Researcher: The target is a Paramecium protein containing a phospholipase/carboxylesterase/thioesterase domain: MPFKFHKLKQFFMSAKPQNLDDGSLILNPKAAHKYSLIWMHGLGDTAYGFLDVFQQMPVVKAETKVLLLQAPQRAVTINMGMKFSSWFDIKVLKADANIDQFVQDFQKTVSMEEIEDSKKIITNYLDQEVKLVSAKNVFIGGFSQGCCMALETAFSYPQQLGGIVGLSGYLFPTTQINEFQKETPILLVHGEKDQMIPCNLSKISYQRLDNSKRQMFNLHVIPRMGHEVPMPVIKAMMDFFQNAQK

The starting binder is a nanobody, numbered sequentially along its chain: QVQLVESGGGSVQAGGSLRLSCAASGRTSLIFVNAWFRQAPGKERENVAVINLLLRKTYYAESVKGRFTISRDNAKNTVYLQMNSLKPEDTAVYYCAAKELPSADEDSDENKLYWGQGTQVTVSS

In silico complex, binder last:
């Protein structure tokens, strides 16, 4: 009497995310665990915000464990102190800004302490996945605030990662770019019409990456796109992971 | 340069509904966040609901989730608070608030914050 227990387990495991105590979600790989992706959502979203993208679209290979991290609840100054999920406080939001003033004033416009606290949280997740699949098979990415945190964390990490994906964010003026990610593939995408994070500010922030000796750096500016993740962005991610997860 | 005027307050029995309005006038094109706050007697002012126009998202205090809804009519420059299933503990003066982006001509390190004068909501048991 053959019982096909393995097929039943495989089916149920691929359909459900695992909930962690901090509200983060794990999508288990659909095949043997070879890669990990750590993903950070944007301001006021949750770990669930990108669940459908990674669950329903073939963005990453089947061997990839996806960790959708949950930002802590914080009072957010630009939203008049309302508490909701945020990687760091945003104290001031400026229109299409003078870049020199942005760099000069940056540390007054956000909470540097909360950036460091969130980097510690994300680094702990990176360390655990690196133990399981090695650093060159660990990917990090995010949207908006999550993009900023992905870049901040990746460039402080003392091992070469498999790749970095940043959507609709920027590189902090204070980020100290280490040399471990010199050959790490990087995908950056931004909307031309983004009113939350001006495209020109984002592009200028990335110049420190463009002026380094990087081998695999891609910046996509999408015409008429706002602060959003439409299908062309998902397509760009699919193409990126197809190349980076070979 | 922005003036905010609340209306729609009043008295209602527990379980009832009210809809507050906040009409904005003046230079409104730079407003990126609207909110409702409330202050009950002897208590500090608390944030009730926020609508962020750039993120296109709404947020609520735990005490009002599922009962209150913030919305905006962009053509009328008016923000609403629909309050359903009202409880006596919702009794307060309700204030609308707005924040604006600095204009390109302003050398400012802050988002200007504007307040209405408030409207009384009283919920009797």

How does it sit?

Modeller: The structures and binding outcomes here all come from computation, not experiment. The binder's Val33, Ala35, Phe37, Ala97, Lys99 and Leu113 surround target Met80. CDR2 meets target Asn79, Met82 and Phe84, with leucines reaching Met196, while CDR3 runs along target residues 92 to 94.

Researcher: Take aspartate in place of Ser108, a CDR3 residue grazing target Lys94. Would binding be weaker or stronger?

Modeller: Probably neither; the predictions are roughly equal. Aspartate also just brushes Lys94, apparently too loosely for its charge to matter. Serine stays.

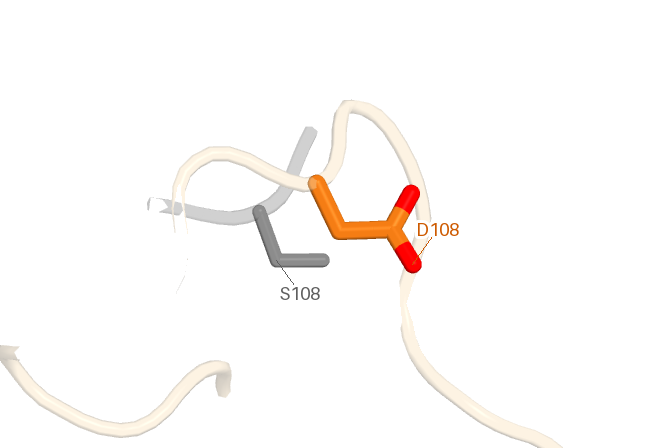
Aspartate in place of binder Ser108, with the old side chain gray and the new one orange; target residues, blue in these close-ups, are too distant to draw here. Dashes in these pictures mark polar contacts in a single prediction; a bond that most other predictions lack is treated as absent in the text.

Researcher: CDR1's Phe32 rests against target Ile78 and Leu93. Does isoleucine there leave affinity intact?

Modeller: No, predicted affinity drops sharply, and no reliable pose emerges. The smaller, branched side chain probably cannot cover those hydrophobic residues as the flat ring does.

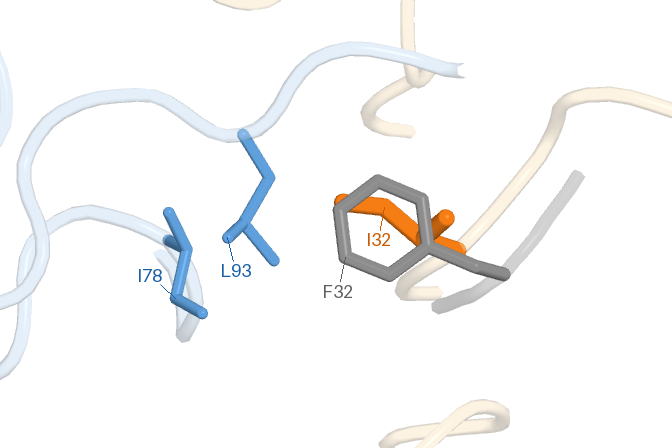
Isoleucine in place of binder Phe32, with target Ile78 and Leu93.

Researcher: Asp107 in CDR3 hydrogen-bonds to target Gln101. Is proline there harmful or helpful?

Modeller: Helpful, the model says, and this candidate becomes the parent sequence. Proline makes no consistent target contact, so contacts don't explain the gain. It may stiffen the loop or usefully remove charge from an acidic stretch.

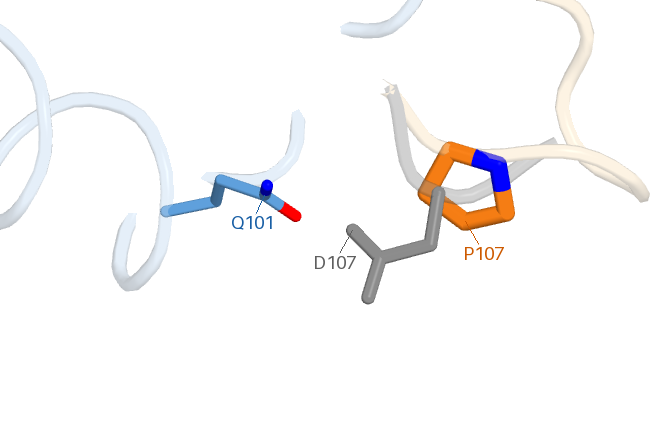
Proline in place of binder Asp107, with target Gln101.

Researcher: Would phenylalanine in place of CDR3's Leu113, which touches target Met80, bind more weakly or more strongly?

Modeller: Far more weakly, by prediction. The ring still meets Met80, but may be too bulky for the pocket around it.

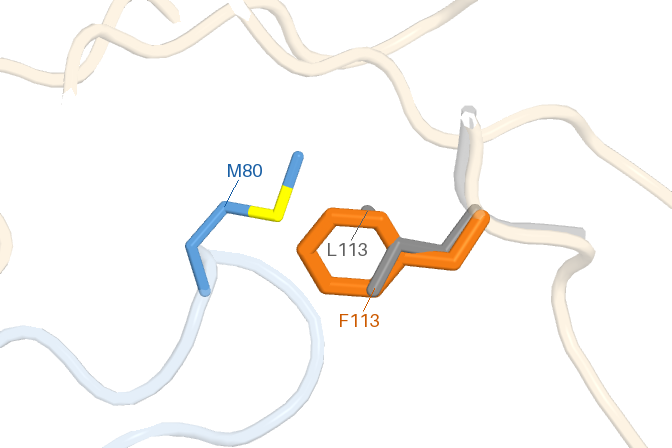
Phenylalanine in place of binder Leu113, with target Met80.

Researcher: Asn111 in CDR3 lies against target Val92 and Leu93 and hydrogen-bonds to the Leu93 backbone. Does affinity survive proline there?

Modeller: No, computed affinity falls steeply, with no dependable pose. Proline cannot donate a hydrogen bond and restricts the backbone; either could unseat the loop.

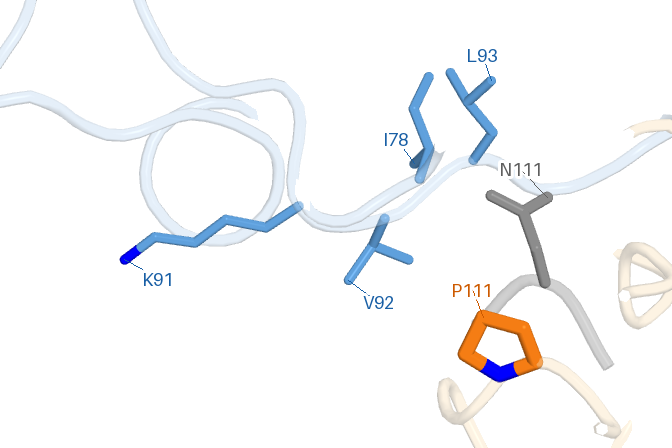
Proline in place of binder Asn111, with target Ile78, Lys91, Val92 and Leu93.

Researcher: Ala97, at the base of CDR3, contacts target Met80. Does valine help or harm?

Modeller: It is predicted to do great harm. Valine keeps that contact, and binder Val50, Lys99 and Pro102 gain contacts with target Met80, Ile78 and Ala95, respectively. But binder Asn111 stops packing against target Leu93, and binder Asp109 loses a salt bridge to target Lys94. Extra bulk in the pocket may displace CDR3.

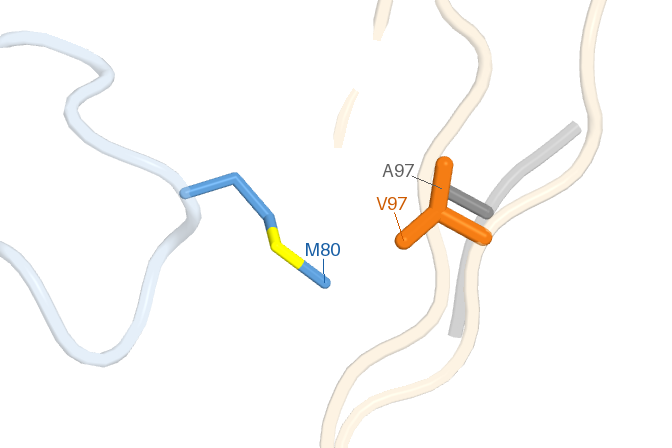
Valine in place of binder Ala97, with target Met80.

Researcher: In this parent sequence, CDR2's Lys57 hydrogen-bonds to the backbone of target Gly44. Is arginine weaker or stronger?

Modeller: Weaker, most likely, in the prediction. Arginine trades that bond for packing and a salt bridge with target Asp45. Charge pairing may not repay the cost of shedding water, though the contacts don't settle it. Lysine stays.

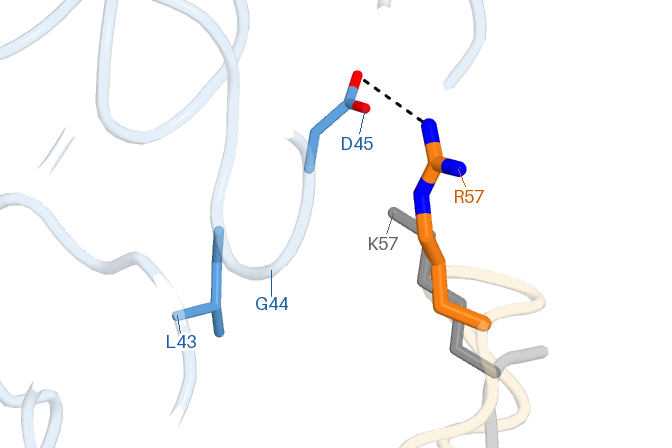
Arginine in place of binder Lys57, with target Leu43, Gly44 and Asp45.

Researcher: Does serine in place of Ala104, a CDR3 residue skimming target Asp96, preserve affinity?

Modeller: Yes, predicted affinity is essentially intact. Serine is similarly peripheral, and binder Lys57 loses its bond to target Gly44 without evident cost. The mutation is not carried forward.

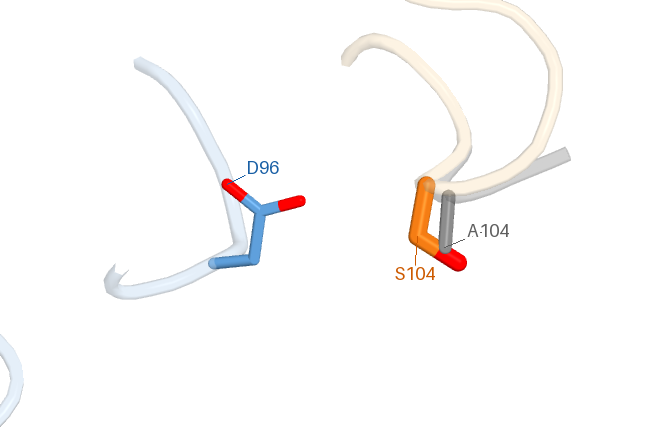
Serine in place of binder Ala104, with target Asp96.

Researcher: CDR2's Tyr59 now leans on target Phe84. Is isoleucine harmful or helpful?

Modeller: Helpful in the model, so it joins Pro107 in the parent sequence. Isoleucine touches target Asn79 and Met82 as well as Phe84, while binder Lys57 exchanges its Gly44 bond for packing on Phe84. An aliphatic side chain seems to fit this largely hydrophobic patch better than tyrosine's ring.

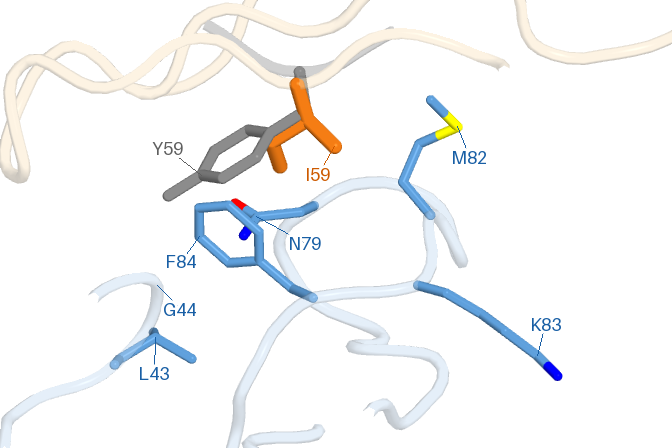
Isoleucine in place of binder Tyr59, with target Leu43, Gly44, Asn79, Met82, Lys83 and Phe84.

Researcher: Would proline in place of Ser108, still only grazing target Lys94, weaken or strengthen binding?

Modeller: The prediction is weaker binding. Proline barely reaches Lys94 either, and binder Asp109 loses its salt bridge to that lysine. Since aspartate is tolerated here, the likely problem is backbone restriction directly after Pro107.

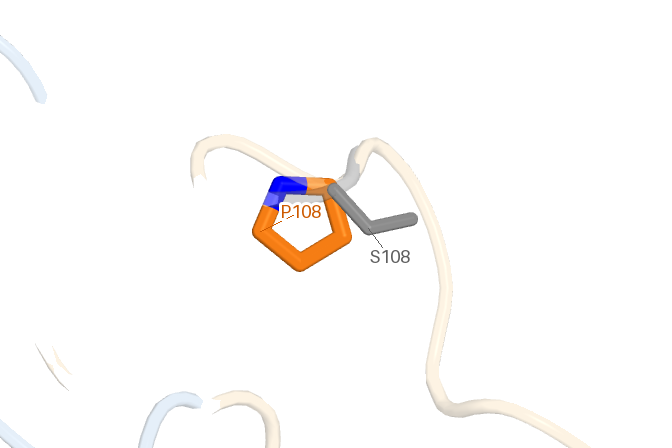
Proline in place of binder Ser108, with no target residue near enough to draw.

Researcher: Does tryptophan in place of Phe32, against target Ile78 and Leu93, maintain affinity?

Modeller: No, modelled affinity falls a long way. Tryptophan retains both contacts, and binder Ser108 gains a backbone hydrogen bond to target Lys94, so lost contacts aren't the explanation. With isoleucine also faring badly, the site seems to need phenylalanine's particular size and shape.

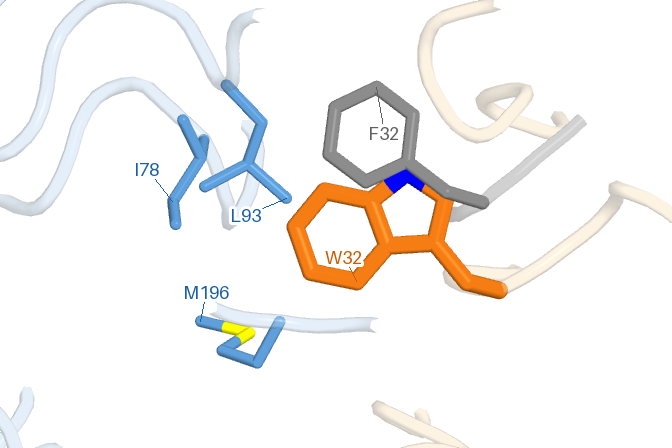
Tryptophan in place of binder Phe32, with target Ile78, Leu93 and Met196.

Researcher: With Ile59 now present, is phenylalanine in place of Leu113, beside target Met80, harmful or helpful?

Modeller: Very harmful again, as computed. The Met80 contact remains, and the CDR2 mutation apparently does nothing to make room for the ring.

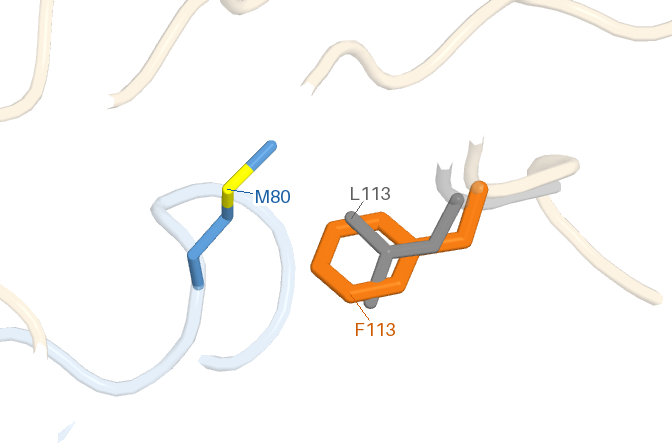
Phenylalanine in place of binder Leu113, shown against target Met80.

Researcher: Ile59 touches target Asn79, Met82 and Phe84. Would methionine be weaker or stronger?

Modeller: Probably neither; predicted binding is about level. Methionine reaches the same residues, suggesting that aliphatic character matters more than branching. Isoleucine stays.

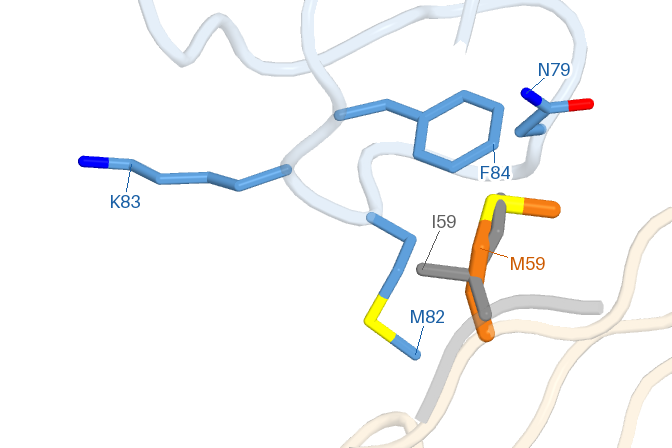
Methionine in place of binder Ile59, with target Asn79, Met82, Lys83 and Phe84.

Researcher: CDR2's Leu54 sits against target Gln195 and Met196. Does arginine leave affinity intact?

Modeller: Yes, expected affinity holds. Arginine still packs against Met196 and hydrogen-bonds to the Gln195 backbone, its long stem perhaps standing in for leucine. The parent sequence is unchanged.

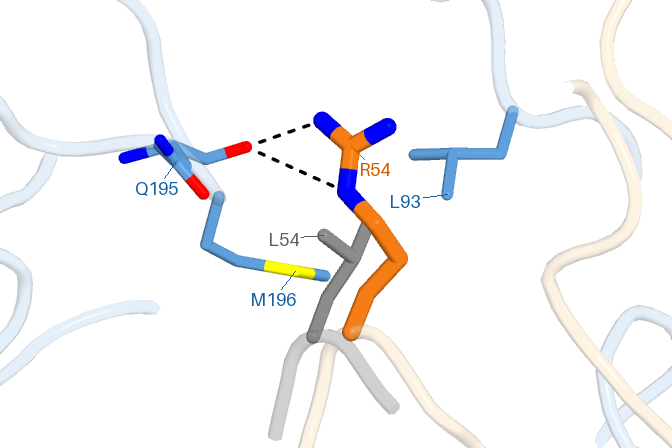
Arginine in place of binder Leu54, with target Leu93, Gln195 and Met196.

Researcher: Is leucine in place of Ala98, a CDR3 residue hardly touching target Met80, harmful or helpful?

Modeller: Harmful, according to the prediction. Leucine gets no better hold on Met80, and the salt bridge from binder Asp109 to target Lys94 disappears. Its bulk may disturb the base of the loop.

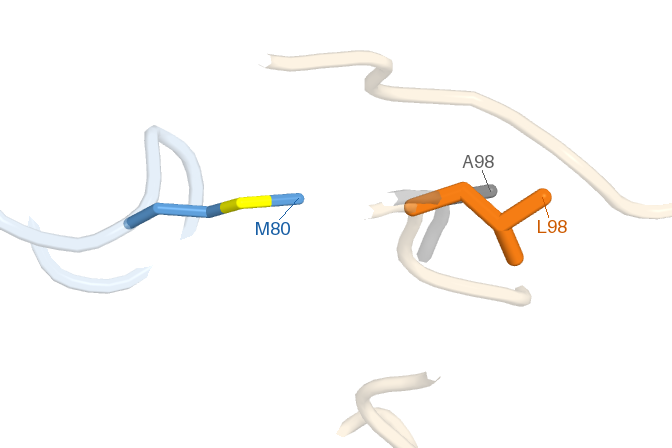
Leucine in place of binder Ala98, with target Met80.

Researcher: Pro102 in CDR3 packs against target Lys94. Would alanine bind more weakly or more strongly?

Modeller: More strongly, the model predicts, and it is kept. Ala102 forms backbone-to-backbone hydrogen bonds with target Leu93 and Ala95, plausibly helped by the amide hydrogen that proline lacks. Binder Leu101 and Ala104 now pack against target Lys94, and binder Val50 replaces Ala97 among the contacts to target Met80. Binder Asp109 moves away from the like-charged target Asp105 and loses its Lys94 salt bridge, so that bridge seems dispensable.

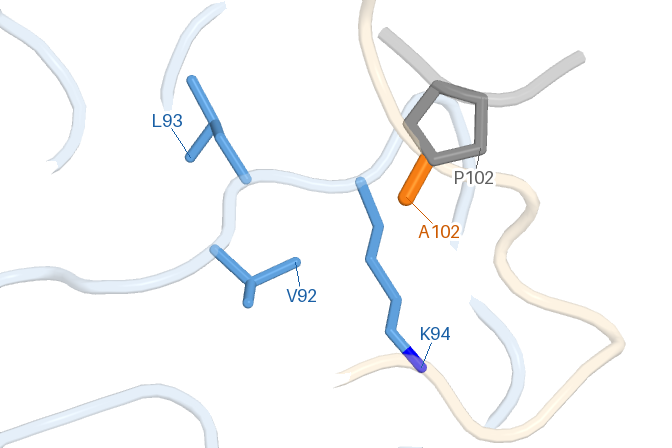
Alanine in place of binder Pro102, with target Val92, Leu93 and Lys94.

Researcher: Which design is best overall?

Modeller: The one carrying Ile59, Ala102 and Pro107. It has a confidently modelled interface and is predicted to bind far better than the start: QVQLVESGGGSVQAGGSLRLSCAASGRTSLIFVNAWFRQAPGKERENVAVINLLLRKTIYAESVKGRFTISRDNAKNTVYLQMNSLKPEDTAVYYCAAKELASADEPSDENKLYWGQGTQVTVSS

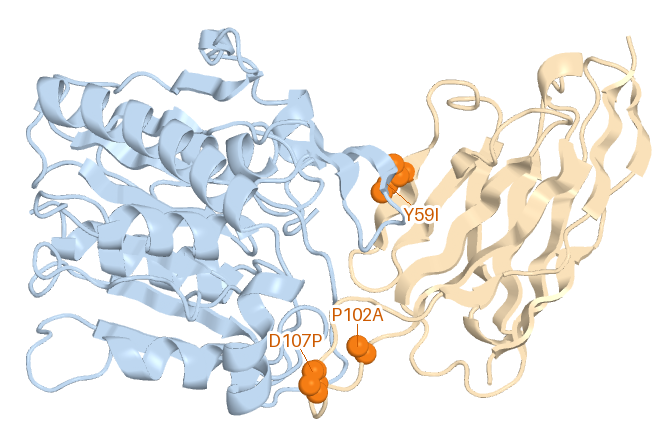
The final complex, target pale blue and binder pale orange, with side chains that differ from the start as orange spheres.

Researcher: What does this target want from a binder?

Modeller: The predictions favor a snug hydrophobic pocket for target Met80, with leucine at binder position 113 and small residues at 97 and neighboring 98. They favor phenylalanine at 32 against target Ile78 and Leu93, and isoleucine or methionine at 59 against target Met82 and Phe84. In CDR3, they favor Asn111 and Ala102 hydrogen-bonding to the target's backbone at Leu93 and Ala95, plus proline at 107, which ends up against target Gln101.

Binder positions 54, 104 and 108 tolerate some polar replacements. The predictions argue against crowding the Met80 pocket, resizing Phe32, putting proline at 102, 108 or 111, and assuming that a new salt bridge, like Arg57's, means tighter binding.